The binder covered a long, mostly helical face of a WXG100 family type VII secretion target from Sinomonas, a strip of aliphatic and aromatic side chains edged by polar and charged ones. All structures and binding effects described here were computed, and none was measured.

Target sequence: MRRATAVRGPRARVEFSPSQPLARPGSVGPRVHGGSSGNGRREEIMAIQQGANVAELRGVAKQFDSKAAEVESIKNNLNALINNNIPANWAGRDADQFKNEWQASGMKSLAKLIEQLREASRTMKTNAAAQEQTSSTLS

Starting minibinder, 67 residues: MLEKLRKSRKKYQEQVDKFKDLYKKLKKEDPEAAEKFGKELNKQQKNLIELGELFDKLEEIEKKEKK

Structure prediction before any mutation:
Amino acid sequence: MRRATAVRGPRARVEFSPSQPLARPGSVGPRVHGGSSGNGRREEIMAIQQGANVAELRGVAKQFDSKAAEVESIKNNLNALINNNIPANWAGRDADQFKNEWQASGMKSLAKLIEQLREASRTMKTNAAAQEQTSSTLS
Amino acid sequence: MLEKLRKSRKKYQEQVDKFKDLYKKLKKEDPEAAEKFGKELNKQQKNLIELGELFDKLEEIEKKEKK
Repeated sequence: MRRATAVRGPRARVEFSPSQPLARPGSVGPRVHGGSSGNGRREEIMAIQQGANVAELRGVAKQFDSKAAEVESIKNNLNALINNNIPANWAGRDADQFKNEWQASGMKSLAKLIEQLREASRTMKTNAAAQEQTSSTLS
Repeated sequence: MLEKLRKSRKKYQEQVDKFKDLYKKLKKEDPEAAEKFGKELNKQQKNLIELGELFDKLEEIEKKEKK
């Protein structure tokens, strides 16, 4: 029981003097990496920074896809509202002209934006892959 | 590609501005439909703001790559 007092928390905090155990016999987890506070991390951090730049670009690409889906949903919802939910309340020349502009121009503008967002997402994913190769080469 | 994206976002904002004018007219004619329309306008405006933030984030990433 008292050996298990390695209640872990407080001790781990104090223990971590860098020249702790000479060897790491039987210590599976900390030995793998980073149980110690920092030195092994510098090399990992550099690799992570390259991966983080690529991951950042890929994350933005996913967000572009998400925003494109949002624009598409908004486009569809507006189209339904304009055609189905408010036709009777859109009497008059201004309402008719707006409905026609929506159908001919508004929807097309949103469709173009959706396409551009999705194309940009694909370009970012391609660039991320190329960036991984280029970063490896430049070192 | 950012230049084209920002231009399309500007067109999108112009469309939202037209819809705001329509919303004011619709609110007098059919408040229930206006509420639904206004809800979509709010989504559009939020989406526009977030697109701007994403375009700024992409611009930052591109600047890092050019260093």

Two binder helices lay along this strip. Near the loop joining them, they met the target's Leu78, Leu81, Ile86, Trp90 and Phe98. At the opposite end, the second helix ran over target Phe64, Val60 and Leu57. Each round made substitutions in the incumbent, the best design up to that point.

Round 1 combined F19L and F37Y. The binder's Phe19 had rested on target Phe98 and Trp102, and its Phe37 on target Leu78. Predicted affinity decreased sharply. Leu19 touched target Leu78 and Phe98 but lost Trp102, while Tyr37 shifted to target Leu81 and Ile86, hydrogen bonding to the latter's backbone. Either the lost ring or a hydroxyl in greasy surroundings could have been responsible.

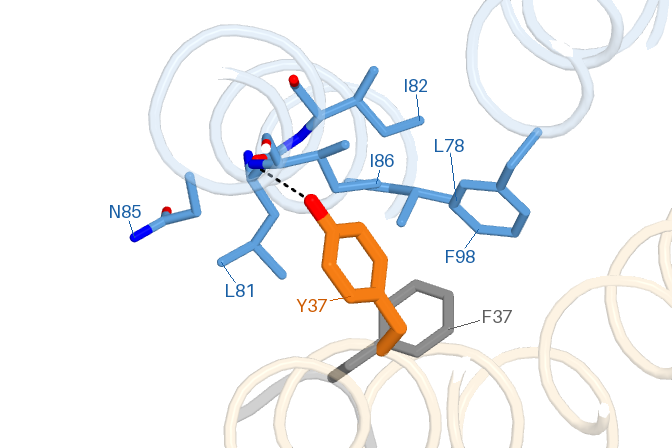
F37Y near target Leu78, Leu81 and Ile86, with the old side chain gray, the new one orange and target residues blue. These views use one predicted model apiece and draw its polar contacts as dashes; the text follows the consensus of the predictions, so the two can differ.

In round 2, Q15E and D30K replaced a glutamine that touched target Leu110 and bonded to the Gly106 backbone, and an aspartate bonded to target Asn89. The variant underperformed in silico. Glu15 hydrogen bonded to target Ser105 but sat near Glu101, and Lys30 lay against target Trp90. Repulsion between the glutamates may have added to the cost of losing the original bonds.

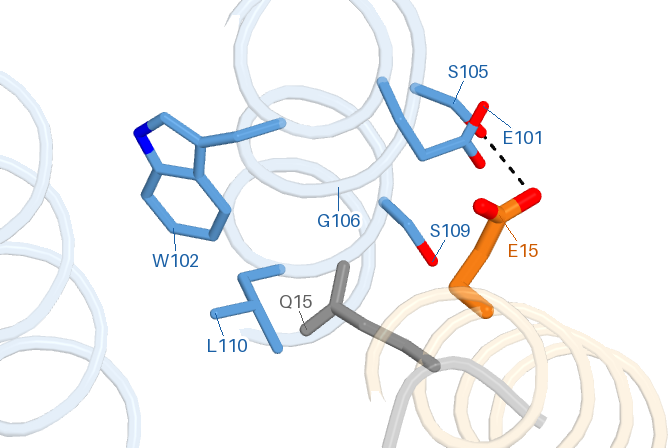
Q15E with target Glu101, Ser105 and Gly106.

Round 3 tried F19K, at the contact with target Phe98 and Trp102, and N47H, where asparagine had hydrogen bonded to target Glu70. Computed binding went down steeply. His47 kept that bond and added target Ile74, whereas Lys19 retained only target Trp102. Putting a charge into an aromatic patch seemed the likelier problem.

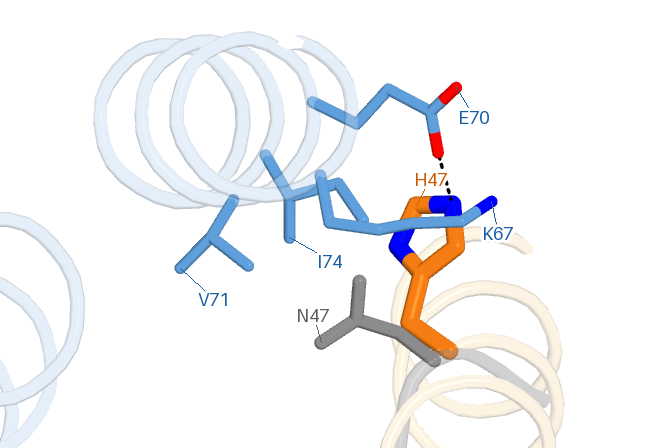
N47H beside target Glu70 and Ile74.

Round 4 brought L22F and A33K. Binder Leu22 had sat against target Trp90 and Phe98, while Ala33 only grazed target Asn85. The score was essentially level, and the starting design stayed. Phe22 touched target Ile86, Asp94, Ala95 and Phe98, but Lys33 found no lasting partner. Losses nearby, including binder Phe19's contact with target Trp102, may have offset the ring's gains.

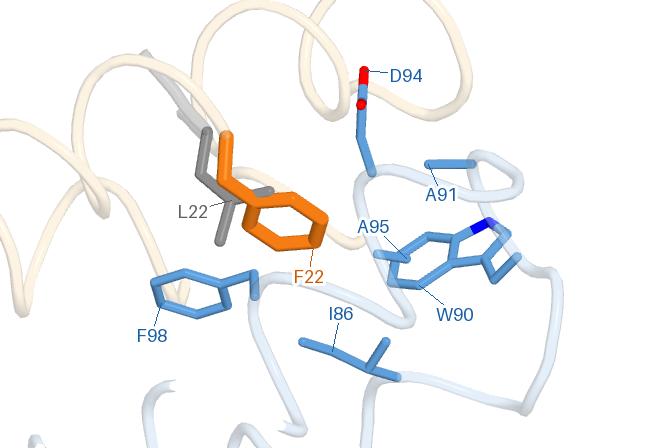
L22F among target Ile86, Trp90, Asp94 and Phe98.

Two leucines changed in round 5: L22T, facing target Trp90 and Phe98, and L54R, facing target Gln63, Phe64 and Lys67. The result was far inferior by the score. Thr22 kept both partners, and Arg54 hydrogen bonded to target Gln63 but left Lys67. Both substitutions made packed positions more polar, which probably cost more than a hydrogen bond could repay.

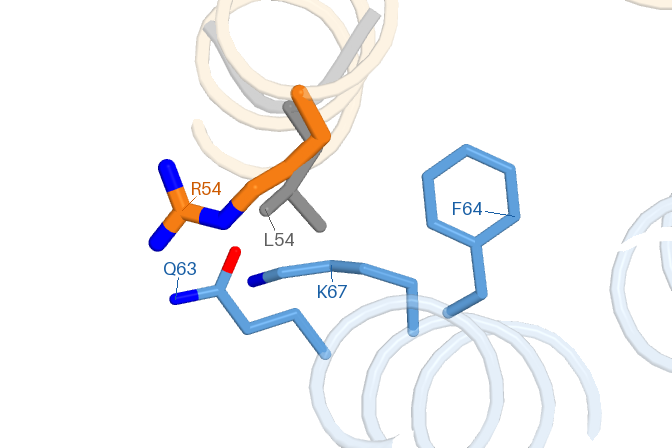
L54R against target Gln63, Phe64 and Lys67.

Round 6 paired F37Y, at the contact with target Leu78, with E50K, whose glutamate had formed a salt bridge with target Lys67 close to Glu70. This variant underperformed badly in silico. The binder could not be placed reliably, so no new contacts could explain the result. Charge reversal beside the target lysine was a suspect, but so was the tyrosine, now present in two large losses.

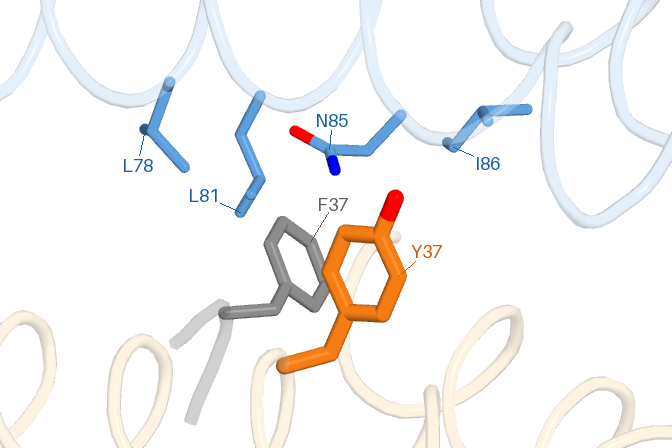
F37Y with target Leu78, Leu81, Asn85 and Ile86.

In round 7, K36Y and E40F replaced a lysine lying on target Leu81 and a glutamate that touched target Leu78 and hydrogen bonded to Asn77. A large decrease in predicted affinity followed. Tyr36 made no consistent contact, and Phe40 settled on target Ile74 and Leu78. Hydrogen bonds to target Asn77 and Glu70 disappeared, suggesting that aromatic bulk was a poor trade along this polar edge.

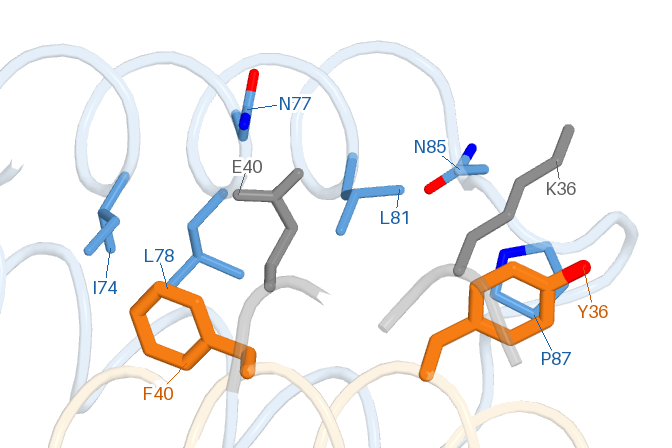
E40F and K36Y along target Ile74, Asn77, Leu78 and Leu81.

Round 8 made L58Y and E65L. Binder Leu58 had touched target Met124, and Glu65 had only brushed target Leu57 and Gln131. Computed binding went up, and this design became the incumbent. Tyr58 spanned target Leu57, Val60, Phe64 and Met124, while Leu65 lay on target Asn53 and Leu57. Together they appeared to cover an underused hydrophobic patch, though their contributions could not be separated.

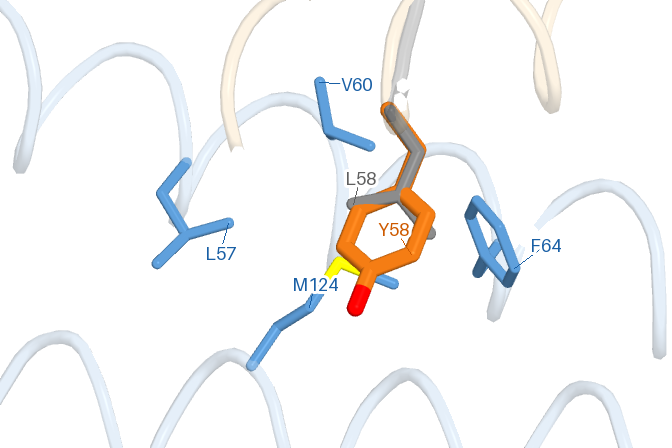
L58Y with target Leu57, Val60, Phe64 and Met124, the old binder laid onto the new pose.

Round 9 added D30S and A33F, at positions with no stable target contact in that incumbent. The variant outperformed it in silico, and both substitutions were carried forward with L58Y and E65L. Ser30 hydrogen bonded to the backbone of target Asn89, and Phe33 nestled among target Leu81, Ile82, Asn85, Ile86 and Trp90. The ring plausibly filled space beyond alanine's reach, although the serine may have helped too.

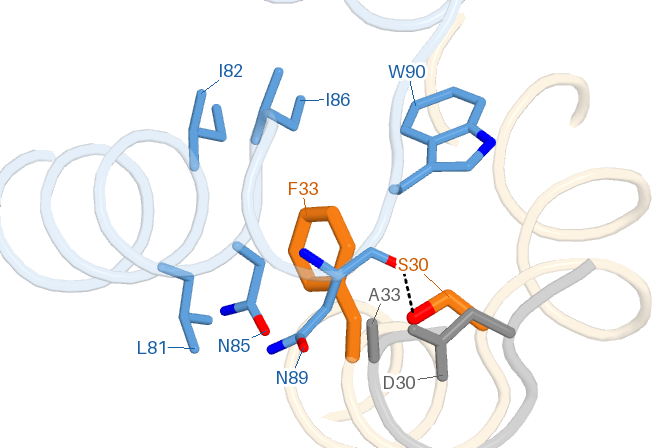
A33F and D30S by target Leu81, Ile86, Asn89 and Trp90.

Round 10 tested M1Q and K64A. Binder Met1 by then had no regular partner, while Lys64 touched target Asn53 and formed a salt bridge with Glu56. Predicted affinity hardly moved, and the incumbent remained. Gln1 reached target Ala120, and Ala64 only skimmed the surface. The salt bridge was perhaps worth little, as is common for exposed ion pairs.

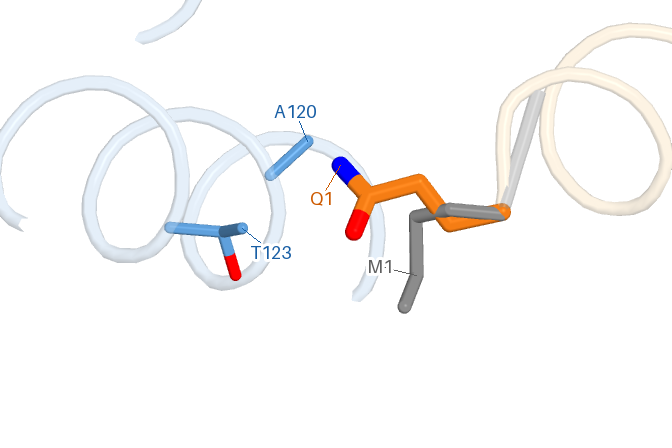
M1Q near target Ala120 and Thr123.

In round 11 came L5Y, at a leucine contacting target Phe64, Gln116 and Leu117, and F33S, at the ring seated between target Leu81 and Trp90. Computed binding went down heavily. Tyr5 held no steady contact, and Ser33 exchanged the ring's packing for a hydrogen bond to target Asn89, which binder Ser30 lost. Removing hydrophobic contacts at both ends of the interface probably explained the drop.

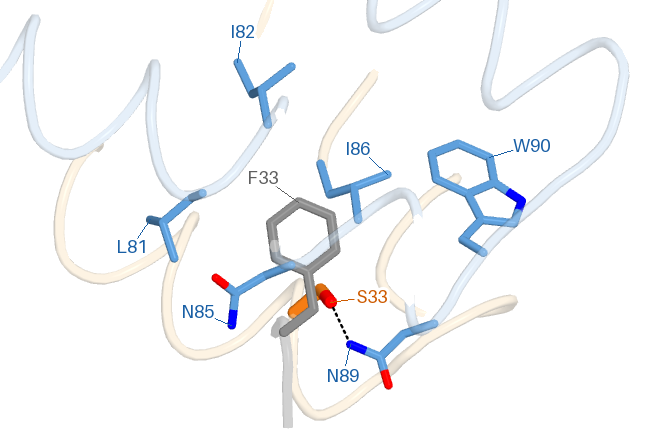
F33S amid target Leu81, Ile86, Asn89 and Trp90.

Round 12 combined K18R, at a lysine without a settled partner, and F37L, at a ring then touching target Leu78 and Phe98. The two designs were comparable by the score, so neither substitution was kept. Arg18 formed a salt bridge with target Glu101, while Leu37 made only glancing contacts. Either the ring was dispensable or the new ion pair compensated for it.

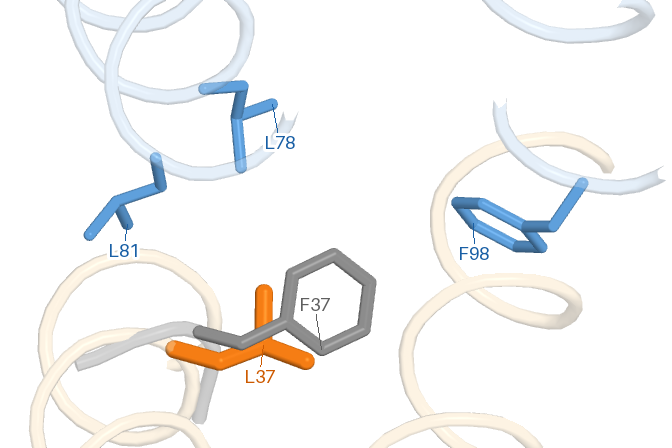
F37L beside target Leu78, Leu81 and Phe98.

Round 13 introduced Q15I and K57N, where the old side chains had lain against target Gly106 and Val60, respectively. Predicted affinity decreased. Both replacements scarcely reached the target, and binder Glu40 lost its hydrogen bond to target Asn77. The shorter side chains may simply have lacked the reach these positions required.

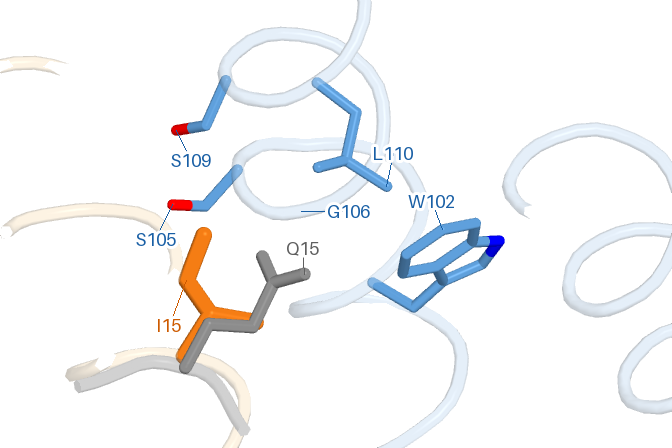
Q15I near target Ser105, Gly106 and Ser109.

Round 14 made Y58F, over target Leu57, Val60, Phe64 and Met124, and L65F, over target Asn53 and Leu57. Computed binding was about unchanged, leaving the incumbent in place. Phe58 kept all its target partners except Leu57, and Phe65 added target Val54 and Gln131. This suggested that the tyrosine hydroxyl was not essential and that extra bulk at binder position 65 offered little.

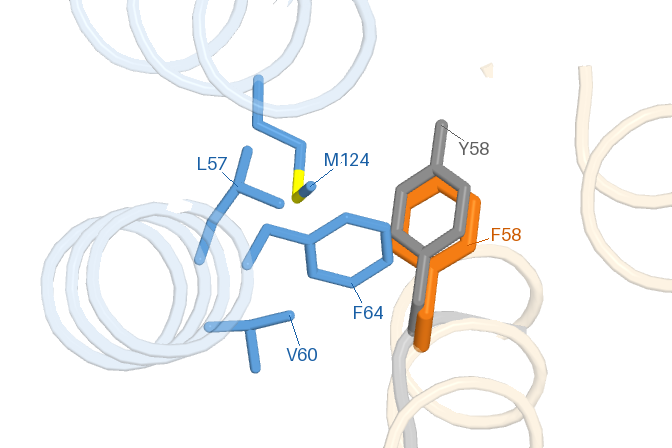
Y58F against target Leu57, Val60, Phe64 and Met124.

In round 15, L26R altered a contact with target Trp90, and L54W one with target Gln63, Phe64 and Lys67. The design was inferior by the score. Arg26 stayed on the tryptophan, but neighboring binder Lys25 lost its salt bridge to target Asp94, and binder Phe33 lost target Ile86. Trp54 traded target Lys67 for Val60. Disturbance around the loop, or an oversized ring, could have accounted for this.

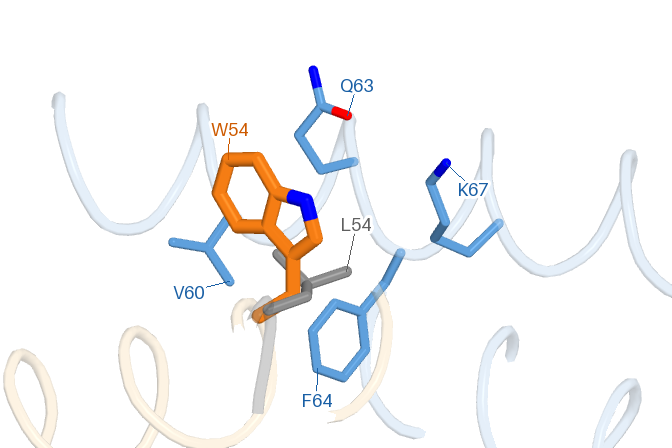
L54W with target Val60, Gln63, Phe64 and Lys67.

Round 16 tried F19I and F55I, whose rings had met target Phe98 and Trp102, and target Phe64 and Leu117, respectively. In silico, the pair underperformed by a wide margin. Ile19 kept only target Phe98, and Ile55 just grazed target Phe64. Compact, branched side chains apparently could not bridge the surfaces that the rings had joined.

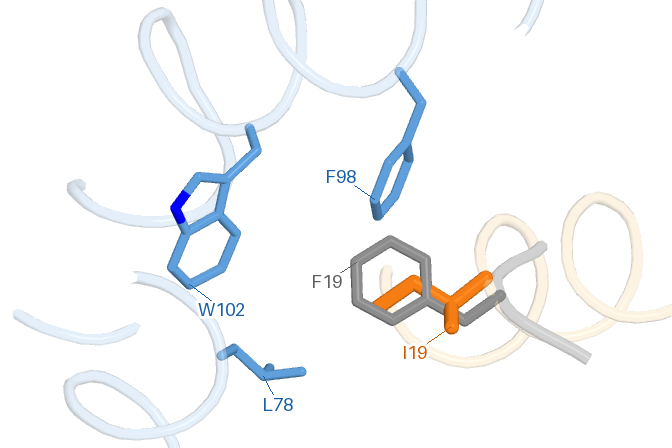
F19I by target Leu78, Phe98 and Trp102.

Round 17 joined E29A, at a glutamate hydrogen bonded to target Trp90, with F55V, again at the contact with target Phe64 and Leu117. Computed binding went down. Ala29 still touched the tryptophan without the bond, while Val55 barely reached target Phe64. The thinner packing echoed the previous round, though the missing hydrogen bond may also have mattered.

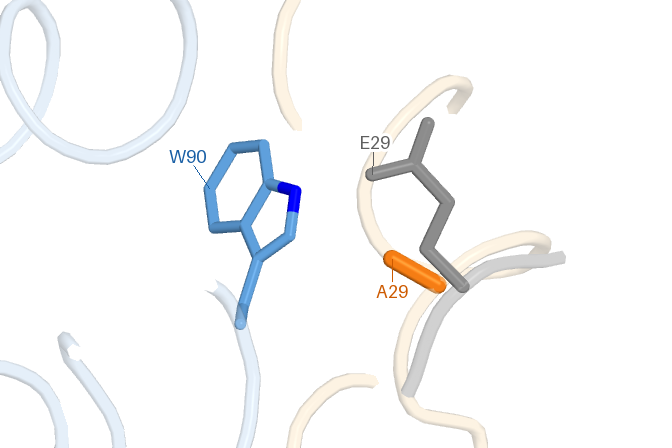
E29A next to target Trp90.

In round 18, Q15K changed the residue on target Gly106, and E50D the salt bridge partner of target Lys67. The variant proved inferior to the incumbent by the score. Asp50 preserved the glutamate's contacts, whereas Lys15 moved to target Ser109 and hydrogen bonded to Ser105. That pointed tentatively to position 15, although binder Glu40 also lost its bond to target Asn77.

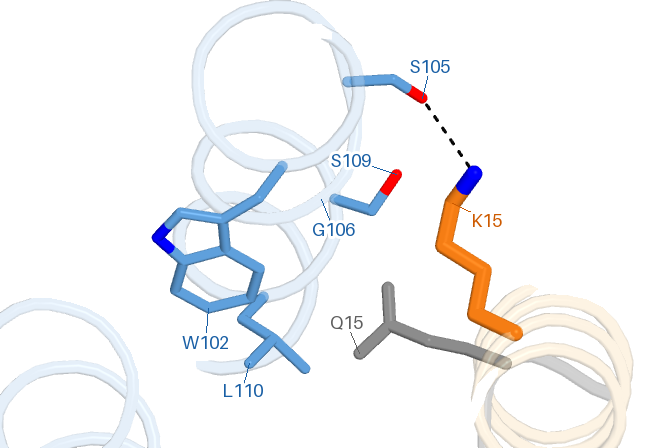
Q15K with target Ser105, Gly106 and Ser109.

Round 19 tested K57I, at the contact with target Val60, and I61L, at an isoleucine on target Asn53, Glu56 and Leu57. Predicted affinity stayed much the same, and the incumbent was retained. Ile57 touched the valine only lightly, while Leu61 lay on target Glu56, Leu57 and Val60. Packing seemed to have been redistributed without net gain.

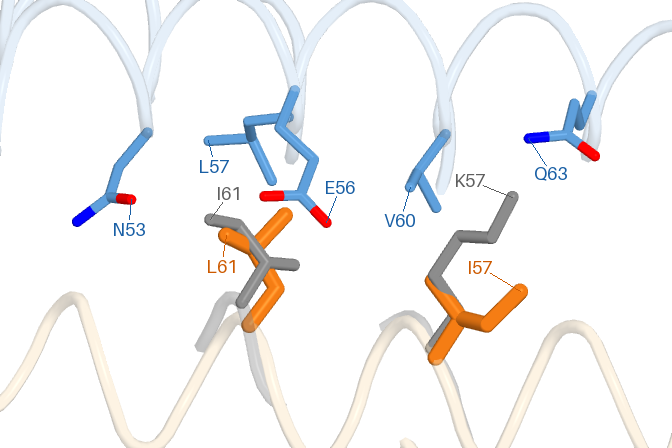
I61L and K57I along target Asn53, Glu56, Leu57 and Val60.

The best design overall was that of round 9, carrying D30S, A33F, L58Y and E65L. It was far superior to the start by the score, and its interface was predicted with confidence.

Final sequence: MLEKLRKSRKKYQEQVDKFKDLYKKLKKESPEFAEKFGKELNKQQKNLIELGELFDKYEEIEKKLKK

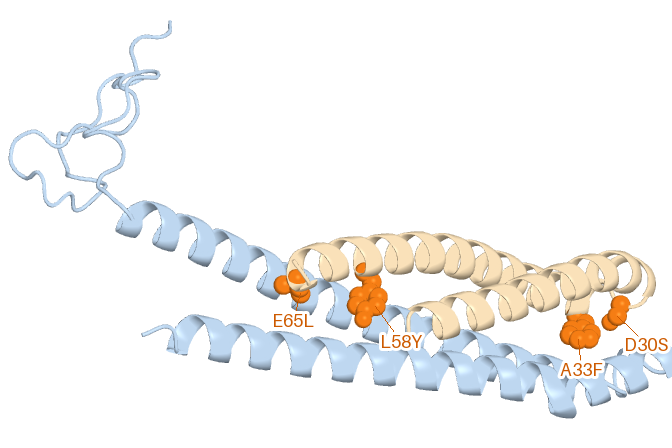
The final complex, with the target pale blue, the binder pale orange and side chains that differ from the start as orange spheres.

Against this target, the predictions favored hydrophobic coverage at both ends of the strip. At one end, that meant binder Phe33 among target Leu81, Ile82, Ile86 and Trp90, with binder Ser30 bonding to the target's Asn89 backbone. At the other, it meant tyrosine or phenylalanine at binder position 58, over target Val60, Phe64 and Met124, and leucine or phenylalanine at 65, beside target Leu57. Elsewhere, the favored binders kept rings at 19 and 55, leucines at 5 and 54, and Gln15 against target Gly106. They also kept Glu40 and Glu50 as partners for target Asn77 and Lys67.

Because substitutions came in pairs, these preferences for single positions remained inferences. Binder positions 1, 18, 61 and 64 appeared tolerant of the changes tried. The predictions argued against replacing the rings at 19 or 55, shrinking Phe33, putting tyrosine at 37, and introducing polar or charged side chains where leucines lay on the target's hydrophobic face.